Reading the contacts of a nanobody on a bacterial AMP-binding enzyme domain

One histidine near the tail end of this target stands out, a polar ring among small alanines, with greasy strands close by. The target is an AMP-binding enzyme C-terminal domain-containing protein from bacteria, and the binder is a nanobody. Both the structures and the verdicts here are computed: a model scores predicted interfaces, and nothing has been measured.

Target sequence: MVEGRLDNGFISGGENIQPEAIEQRLVDHPSVAQALVVPVPHPEWGERPVAFIDWHGETVTEQALSAWVRETLPGFIVPDAWLAWPPGVGFKPSRKQFSELARAHANLAV

Starting binder sequence: QVQLVESGGGLVQPGRSLRLSCAASGYTFGSAGMAWYRQAPGKQRELVASINIFGITNYADSVKGRFTISRDNGKNTVYLQMNSLKPEDTAVYYCNVVSTDYWGQGTQVTVSS

Predicted starting complex, target first:
Amino acid sequence: MVEGRLDNGFISGGENIQPEAIEQRLVDHPSVAQALVVPVPHPEWGERPVAFIDWHGETVTEQALSAWVRETLPGFIVPDAWLAWPPGVGFKPSRKQFSELARAHANLAV
Amino acid sequence: QVQLVESGGGLVQPGRSLRLSCAASGYTFGSAGMAWYRQAPGKQRELVASINIFGITNYADSVKGRFTISRDNGKNTVYLQMNSLKPEDTAVYYCNVVSTDYWGQGTQVTVSS
Repeated sequence: MVEGRLDNGFISGGENIQPEAIEQRLVDHPSVAQALVVPVPHPEWGERPVAFIDWHGETVTEQALSAWVRETLPGFIVPDAWLAWPPGVGFKPSRKQFSELARAHANLAV
Repeated sequence: QVQLVESGGGLVQPGRSLRLSCAASGYTFGSAGMAWYRQAPGKQRELVASINIFGITNYADSVKGRFTISRDNGKNTVYLQMNSLKPEDTAVYYCNVVSTDYWGQGTQVTVSS
């Protein structure tokens, strides 16, 4: 896969997922200020979408955001996991940095 | 300002059960990886149990089958159910957000006749 200037899409369970489609749907929610979606390796399903959420203030539940995404997008696209926006990354966020952060939470502690 | 607070420790007889809780303020766990560690006097801190971003769990061999890690994201809380406690489980138990320096101050568990 060529990186950088190419499409951020990834394959999950045989389906092509475009992270930007999920991100656009999430930011339509009145409580969501920013969203960034990254693929994270899953032991059973290949890669699965994981969403970072930056809130406008009051949060809503993960179940509510999942239902929000499902209202307009297929079920397979709904993120499996939800993370708070990391502190201190606002000046130069990148999908690579967010992917590394999300992958750290997929590791089992030793 | 992130604070993790463990609770539920105490003095119990062998064979009994305890349930530890770790609640956060100033931080929403979400699906973040969480772990329980313990440290007995004179020993290094060791992993007891962890749960990752997808809910997959891992346990130290010494606690498998007796301890269960779980979480309730609605309550921003992580639990450690400790059954069939043994004197060897005596330690201070700490919760931690995986891959961060966010640690609780610990809760003492003492298993003694």

The histidine is the target's His105. Numbering simply runs along each chain, so the binder's numbers are not a standard antibody scheme. In the starting design, the binder's first loop (around residues 27 to 33) and second loop (around 50 to 58) do most of the work. Ile53 and Phe54 of the second loop cover the target's greasy strands, and Asn52 hydrogen-bonds to the backbone of the target's Ala106. Each trial changes the running best, which at first is this starting design.

Describe the binding consequence of Gly33His, in the first loop. Decline, by prediction, and the starting design stays. Position 33 keeps its backbone hydrogen bond to the target's His105, and the new ring adds contact there plus a bond to the backbone of Asn107. Nearby, though, Ser31 loses its backbone pairing with Trp82 and Leu47 leaves Ala109. Perhaps the larger side chain costs its neighbours more than it brings.

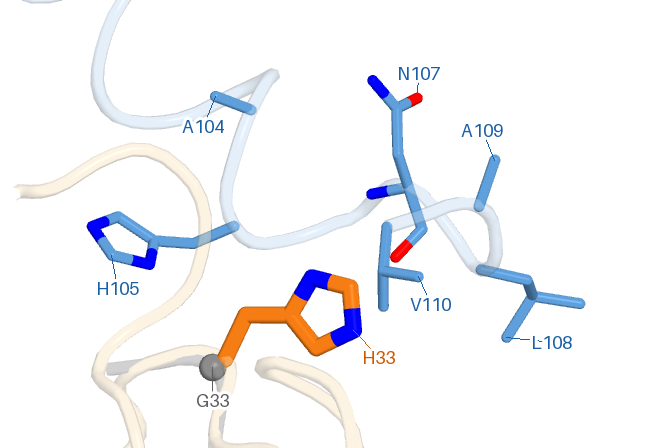
Gly33His beside the target's His105, Asn107 and Val110, with the old side chain gray, the new one orange and the target's residues blue. Dashes in these pictures mark polar contacts in a single prediction; the text counts only contacts that most of the models share.

Does combining Ala32Val, Ile53Thr and Phe54Leu compromise binding relative to the running best? Yes, badly, the model predicts, so the starting design stays. Ile53 had been lying against the target's Val50, Ala81 and Leu83, and Phe54 against Val40, His42 and Arg48. The variant has no reliable placement, so its contacts can't be read. Swapping greasy isoleucine for polar threonine may hurt, but the trial can't separate the three.

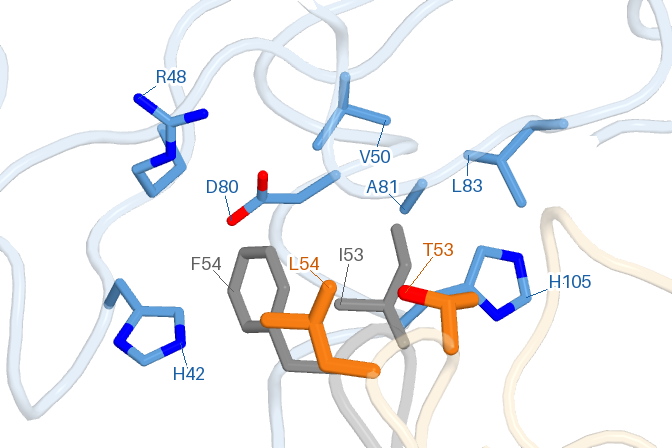
Ile53Thr and Phe54Leu, laid onto the earlier design's pose, near the target's His42, Val50 and Leu83.

What's the likely effect of Ser31Phe, Ala32Pro and Ile53Leu together? Likely a gain in binding, so this variant becomes the running best. Phe31 keeps the backbone pairing with the target's Trp82 but loses the serine side chain's bond there. Pro32 still touches His105, and Leu53 keeps most of isoleucine's contacts. The unchanged Phe29 now reaches the target's Ile53, Trp55 and Glu62, and that extra aromatic contact may be what helps. Which substitution deserves credit is unknown.

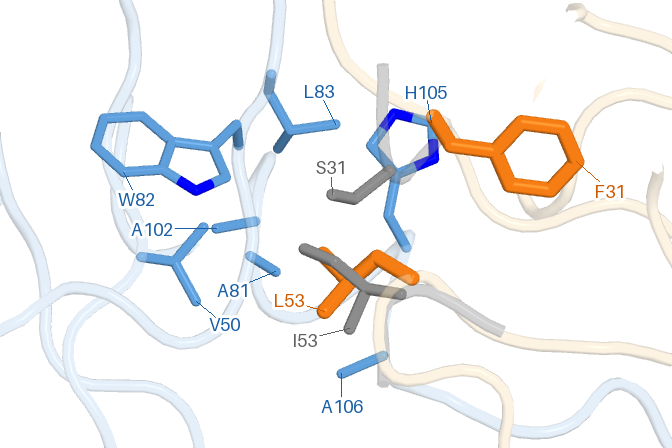
Ile53Leu and Ser31Phe near the target's Val50, Trp82 and His105.

Tighter or looser binding after Asn52Ile, in the second loop? Much looser, by prediction, and the running best is kept. Asparagine's side chain bonds to the backbone of the target's Ala106 and also touches Leu108. Isoleucine touches only Ala106. Its greasy side chain cannot hydrogen-bond, which probably explains much of the loss, since this is the only substitution.

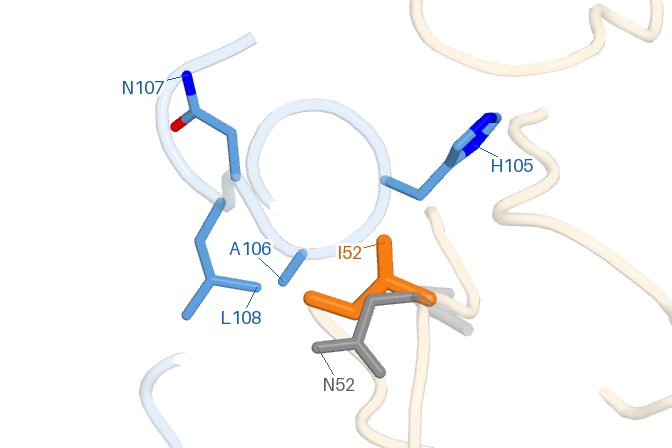
Asn52Ile near the target's His105, Ala106 and Leu108.

Would Phe29Met, Asn58Lys and Val98Ser together be a step backward for this binder? Yes, predicted binding worsens, and the running best stands. Met29 gives up the target's Ile53 and Leu65 and the backbone pairing with Ala84. Lys58 loses its predecessor's bond to the backbone of Ala109 and holds nothing steadily, while Ser98 gains a bond to His105. Flexible methionine may fill the greasy patch less well than an aromatic ring, though the blame is shared.

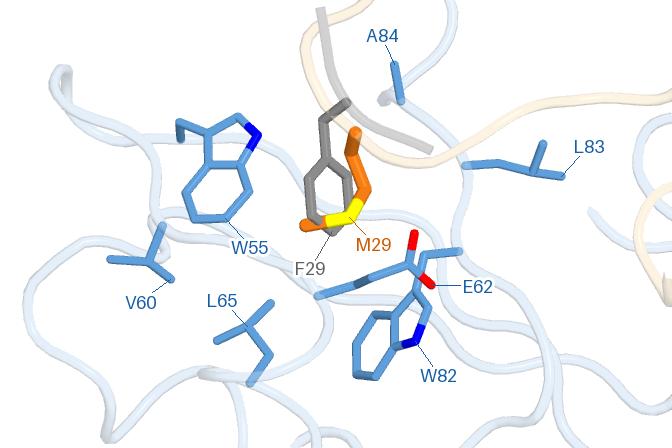
Phe29Met near the target's Trp55, Glu62, Leu65 and Trp82.

Assuming a variant with Gly30Phe, Asn58Lys and Ser99Asn were built, would it beat the running best at binding the target? Probably not; it is predicted to fall short and is dropped. Phe30 finds no lasting partner, and Lys58 keeps the target's Leu108 but not the bond to Ala109's backbone. Asn99, in the third loop, does gain a bond to Ala104's backbone. Meanwhile Phe29 and Phe31 both lose their backbone pairings, perhaps because the bulk at 30 disturbs them.

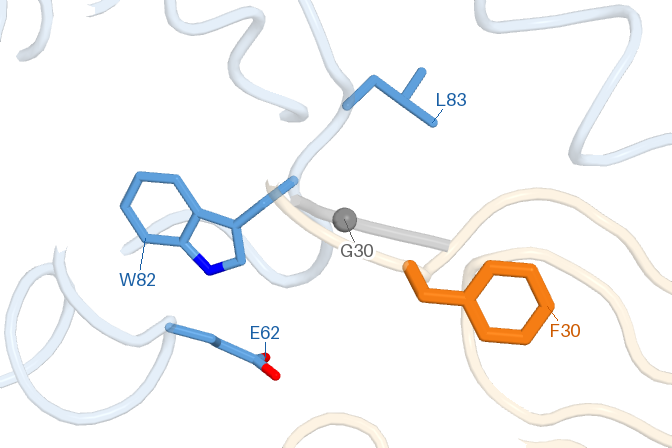
Gly30Phe near the target's Glu62, Trp82 and Leu83.

Describe the binding consequence of Phe54Val. Decline, and a large one by prediction; phenylalanine stays. Its ring lies across the target's Val40, His42, Val50, Asp80 and Ala81. With valine, the model no longer settles on a placement. Valine is smaller and has no ring, so it likely covers too little of this broad surface, and here no other substitution shares the blame.

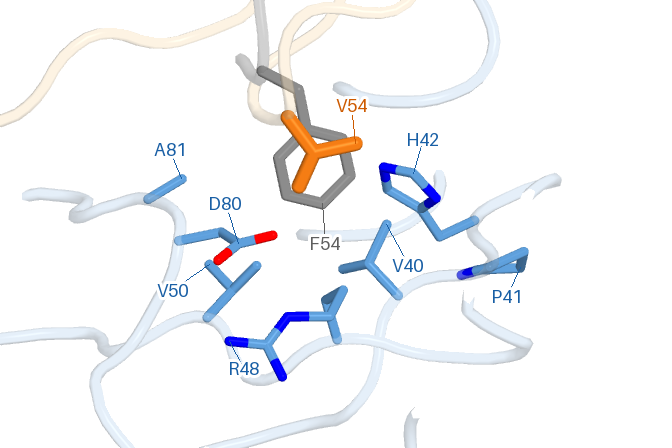
Phe54Val near the target's Val40, His42, Val50 and Asp80.

Does pairing Phe31Ser with Gly33His compromise binding relative to the running best? No, it's a predicted improvement, and the pair is carried forward. Ser31 keeps the backbone pairing with the target's Trp82 and adds a bond to Glu62. His33 keeps its backbone bond to His105 and also lies against that residue and Val110. Phe29's pairing with Ala84 is lost. Gly33His fell short on the starting design, so its value seems to depend on its surroundings, perhaps on a small, polar neighbour at 31 beside a changed 32 and 53.

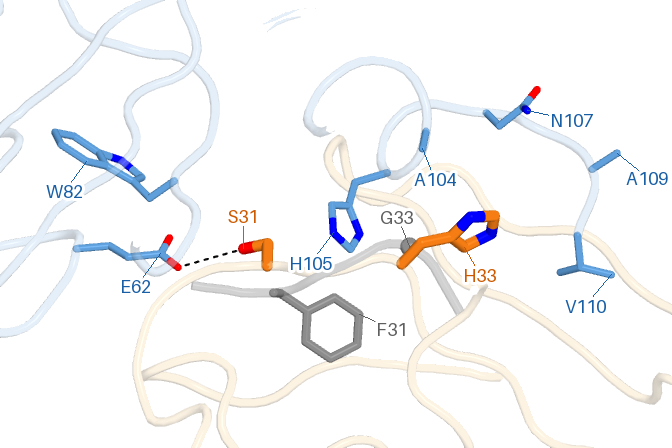
Gly33His and Phe31Ser near the target's Glu62, Trp82, His105 and Val110.

What's the likely effect of Phe29Ser, Gly30Asn and Val98Pro? Likely a heavy loss in binding, so the running best is unchanged. Phe29 had covered the target's Ile53, Trp55, Leu65 and Trp82, Gly30's backbone had bonded to Glu62, and Val98 had met Val110. The variant's pose is too uncertain to show what replaces them. A small, polar serine is a poor stand-in for a buried ring, which may be part of it.

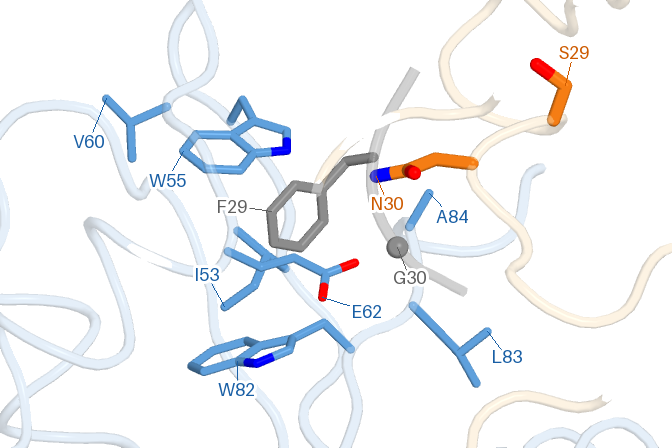
Phe29Ser and Gly30Asn, laid onto the earlier design's pose, near the target's Trp55, Glu62 and Trp82.

Tighter or looser binding after Tyr27His, Phe29Leu and Gly30Ala? Far looser, by prediction, and none is kept. His27 only grazes the target's Ala84, where tyrosine had rested. Leu29 keeps Ile53, Trp55 and Trp82 but loses Glu62 and Leu65, while Ala30 keeps its backbone bond to Glu62. Losing the ring at 29 may matter, but the visible changes look modest for so large a drop.

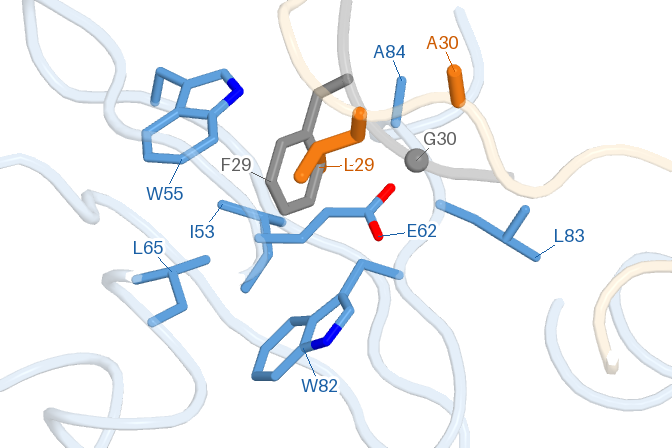
Phe29Leu and Gly30Ala near the target's Trp55, Glu62, Leu65 and Trp82.

Would Ser31Tyr, Pro32Ser and Leu53Ile together be a step backward for this binder? Yes, predicted binding worsens greatly, and the running best holds. Ser31 had bonded to the target's Glu62, and Leu53 had touched Val50, Leu83 and His105 while pairing with His105 through its backbone. No dependable pose emerges, so the contacts can't say why. Tyrosine's bulk at 31 is one possible culprit.

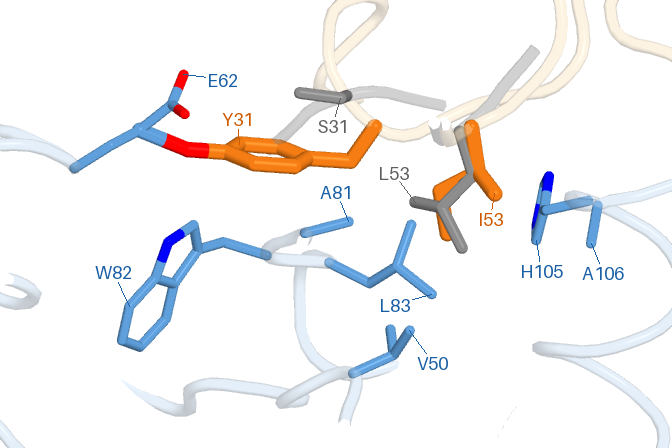
Leu53Ile and Ser31Tyr near the target's Val50, Glu62, Trp82 and His105.

Assuming a variant with Gly30Ser and Val97Ala were built, would it beat the running best at binding the target? Probably not; it is predicted to fall far short, and it goes no further. Ser30 keeps the backbone bond to the target's Glu62, and Val97 had little contact to lose. However, Ser31 loses its pairing with Trp82 and Leu53 leaves Leu83. These losses fit the direction, but don't clearly explain the size.

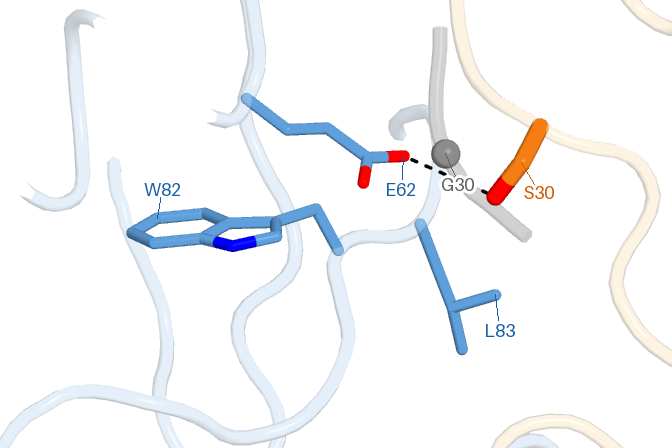
Gly30Ser near the target's Glu62, Trp82 and Leu83.

Describe the binding consequence of Gly30Trp, His33Gly and Val98Glu. Decline, by prediction, so the running best remains. Trp30 merely grazes the target's Trp82 and gives up the backbone bond to Glu62. Gly33 keeps the backbone bond to His105 but has no ring to lay against it or Val110. Glu98 gains Ala104, His105 and Leu108 in exchange for Val110. Losing the ring at 33 may contribute.

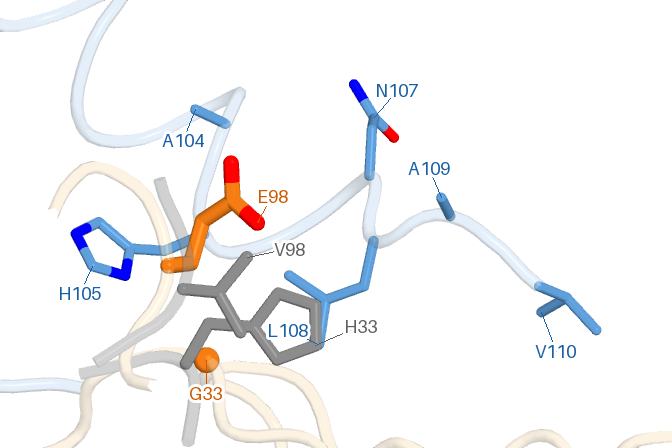
His33Gly and Val98Glu near the target's Ala104, His105, Leu108 and Val110.

Does combining His33Leu, Asn52Met and Leu53Trp compromise binding relative to the running best? Yes, severely, the model predicts, and all three are set aside. They replace His33's contacts with the target's His105 and Val110, Asn52's bond to Ala106's backbone, and Leu53's greasy contacts. No trustworthy pose results. Methionine cannot replace asparagine's hydrogen bond, a likely cost, but the three can't be told apart.

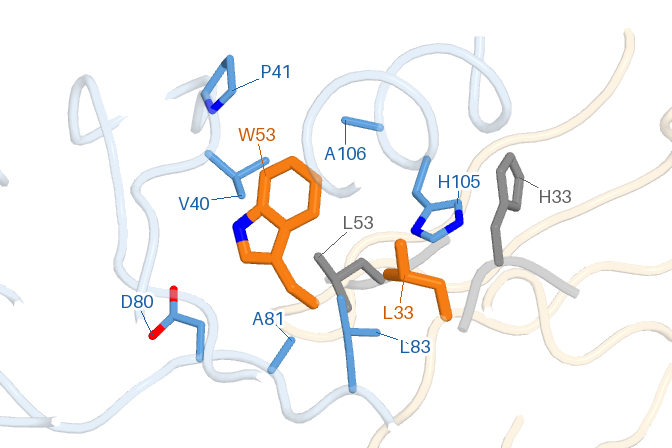
Leu53Trp and His33Leu near the target's Val40, Ala81, Leu83 and His105.

What's the likely effect of Ser31Phe, His33Gly and Leu53Ile? Likely a large loss in binding, leaving the running best in place. Phe31 now only brushes the target's Glu62 and Trp82, and Gly33 only brushes His105. Ile53 keeps Val50 and Ala81 but loses Leu83 and the backbone pairing with His105. The loss of several hydrogen bonds at once probably counts, whichever substitution causes it.

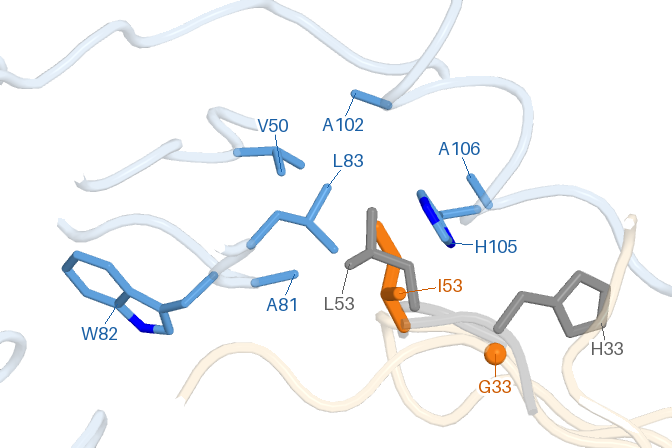
Leu53Ile and His33Gly near the target's Val50, Leu83 and His105.

Tighter or looser binding after Gly30Val and Ile56Val? Much looser, by prediction, and neither is adopted. Val30 loses the backbone bond to the target's Glu62. Val56, in the second loop, keeps Leu108 but no longer reaches Pro43, which fits its shorter side chain. The two effects can't be separated.

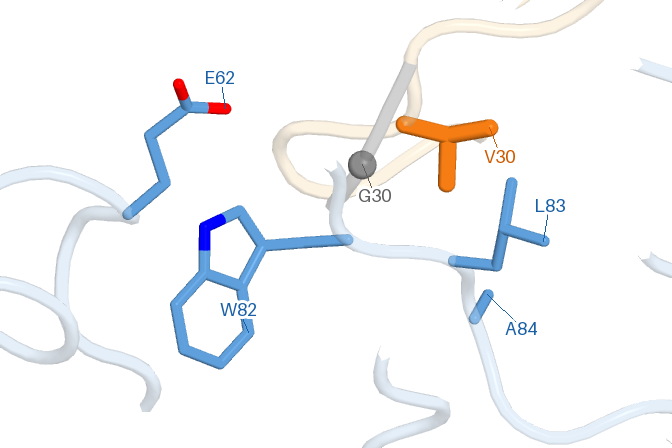
Gly30Val near the target's Glu62, Trp82 and Leu83.

Would Phe54Trp be a step backward for this binder? No, a predicted step forward, and tryptophan joins the running best. It keeps phenylalanine's contacts, adds the target's Pro41 and Pro43, and hydrogen-bonds to Pro41's backbone. A larger aromatic that can also hydrogen-bond seems to suit this surface, and no other substitution shares the credit.

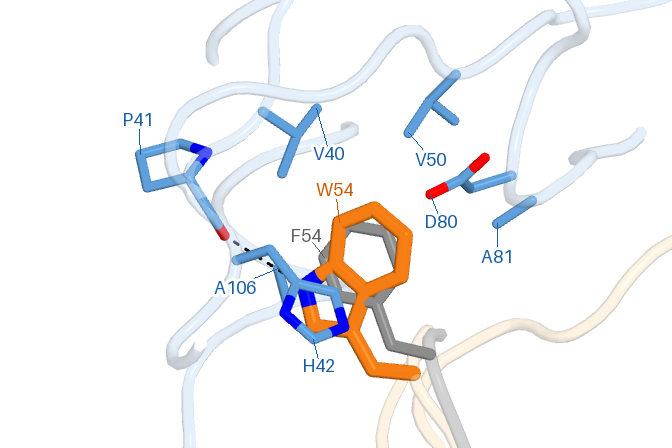
Phe54Trp near the target's Val40, Pro41, His42, Val50 and Asp80.

Assuming a variant with Tyr27Arg and Asn58His were built, would it beat the running best at binding the target? Most likely, yes, and both are carried forward. Tyr27 had rested on the target's Pro87; Arg27 forms a salt bridge with Asp54 and bonds to Trp85's backbone. His58 only skims Leu108, much as asparagine did. The backbone bonds from Phe29 to Ala84 and Gly30 to Glu62 disappear. Opposite charges at 27 probably help, though the pair was tried only together.

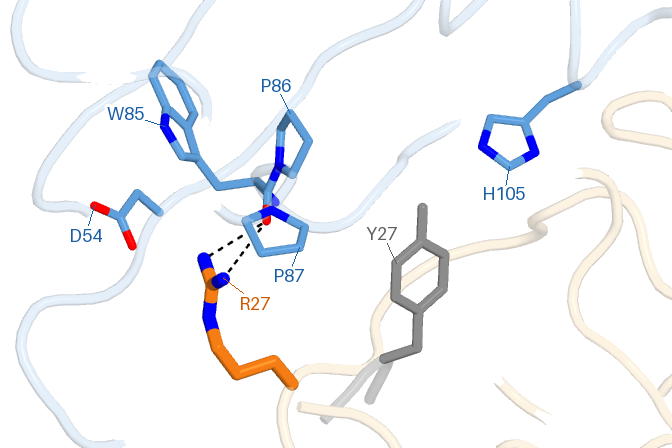
Tyr27Arg near the target's Asp54, Trp85 and Pro87.

Describe the binding consequence of Phe29Trp, Gly30Arg and Ile56Trp. Decline, a large one by prediction, and the running best stays. Phe29 had been touching eight target residues, from Ile53 to Ala84, and Ile56 had met Pro43 and Leu108. The model can't place the variant with confidence. Tryptophan may be too large for the space phenylalanine fills, but that remains a guess.

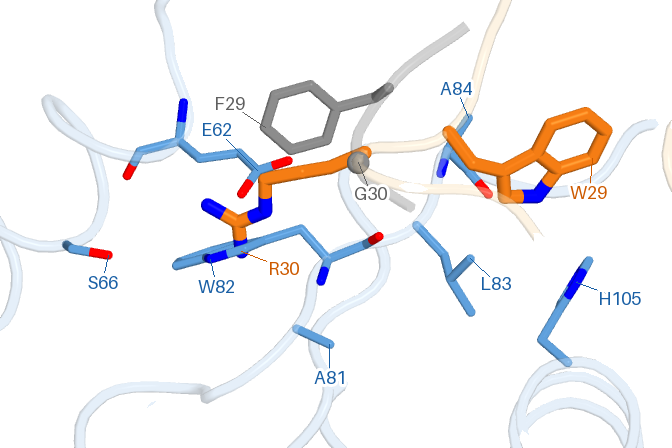
Phe29Trp and Gly30Arg, laid onto the earlier design's pose, near the target's Glu62, Trp82 and Leu83.

The overall best is therefore the design carrying Tyr27Arg, Ala32Pro, Gly33His, Ile53Leu, Phe54Trp and Asn58His relative to the start. It is predicted to bind far better than the starting design, with a confidently modelled interface.

Final binder sequence: QVQLVESGGGLVQPGRSLRLSCAASGRTFGSPHMAWYRQAPGKQRELVASINLWGITHYADSVKGRFTISRDNGKNTVYLQMNSLKPEDTAVYYCNVVSTDYWGQGTQVTVSS

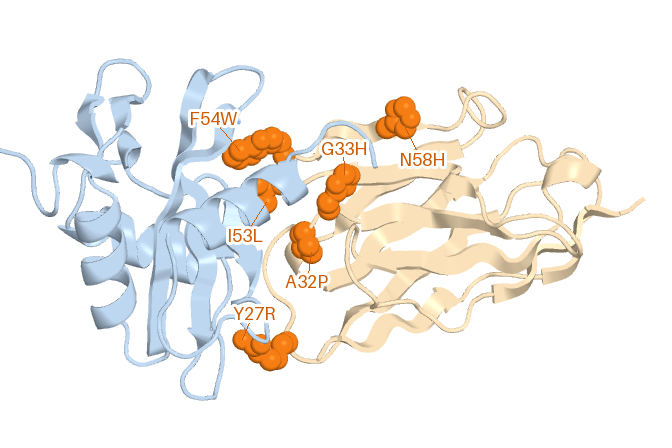
The whole final complex, target pale blue and binder pale orange, with the side chains that differ from the start as orange spheres.

What does this target want from a binder? The predictions favor a broad aromatic at 54, over the target's Val40 to Pro43 stretch, Val50 and Asp80: tryptophan beats phenylalanine, and valine fails, each on its own evidence. They also favor asparagine at 52, whose side chain holds the target's backbone near Ala106; isoleucine alone loses heavily.

Other lessons are less certain because substitutions came together. Phenylalanine looks best at 29, since methionine, serine, leucine and tryptophan all appear in losing sets. Leucine at 53 sits in every improved design, while threonine, tryptophan and a return to isoleucine do not. Arginine at 27 suits the target's Asp54. Histidine at 33 helps only in the right setting, alongside serine at 31. Glycine at 30 is best left alone, as all seven replacements, small or large, fall in losing sets. Keeping isoleucine at 56 and valine at 98 also looks prudent. Above all, avoid trimming or polarising the greasy contacts, and avoid giving up hydrogen bonds to the target's backbone.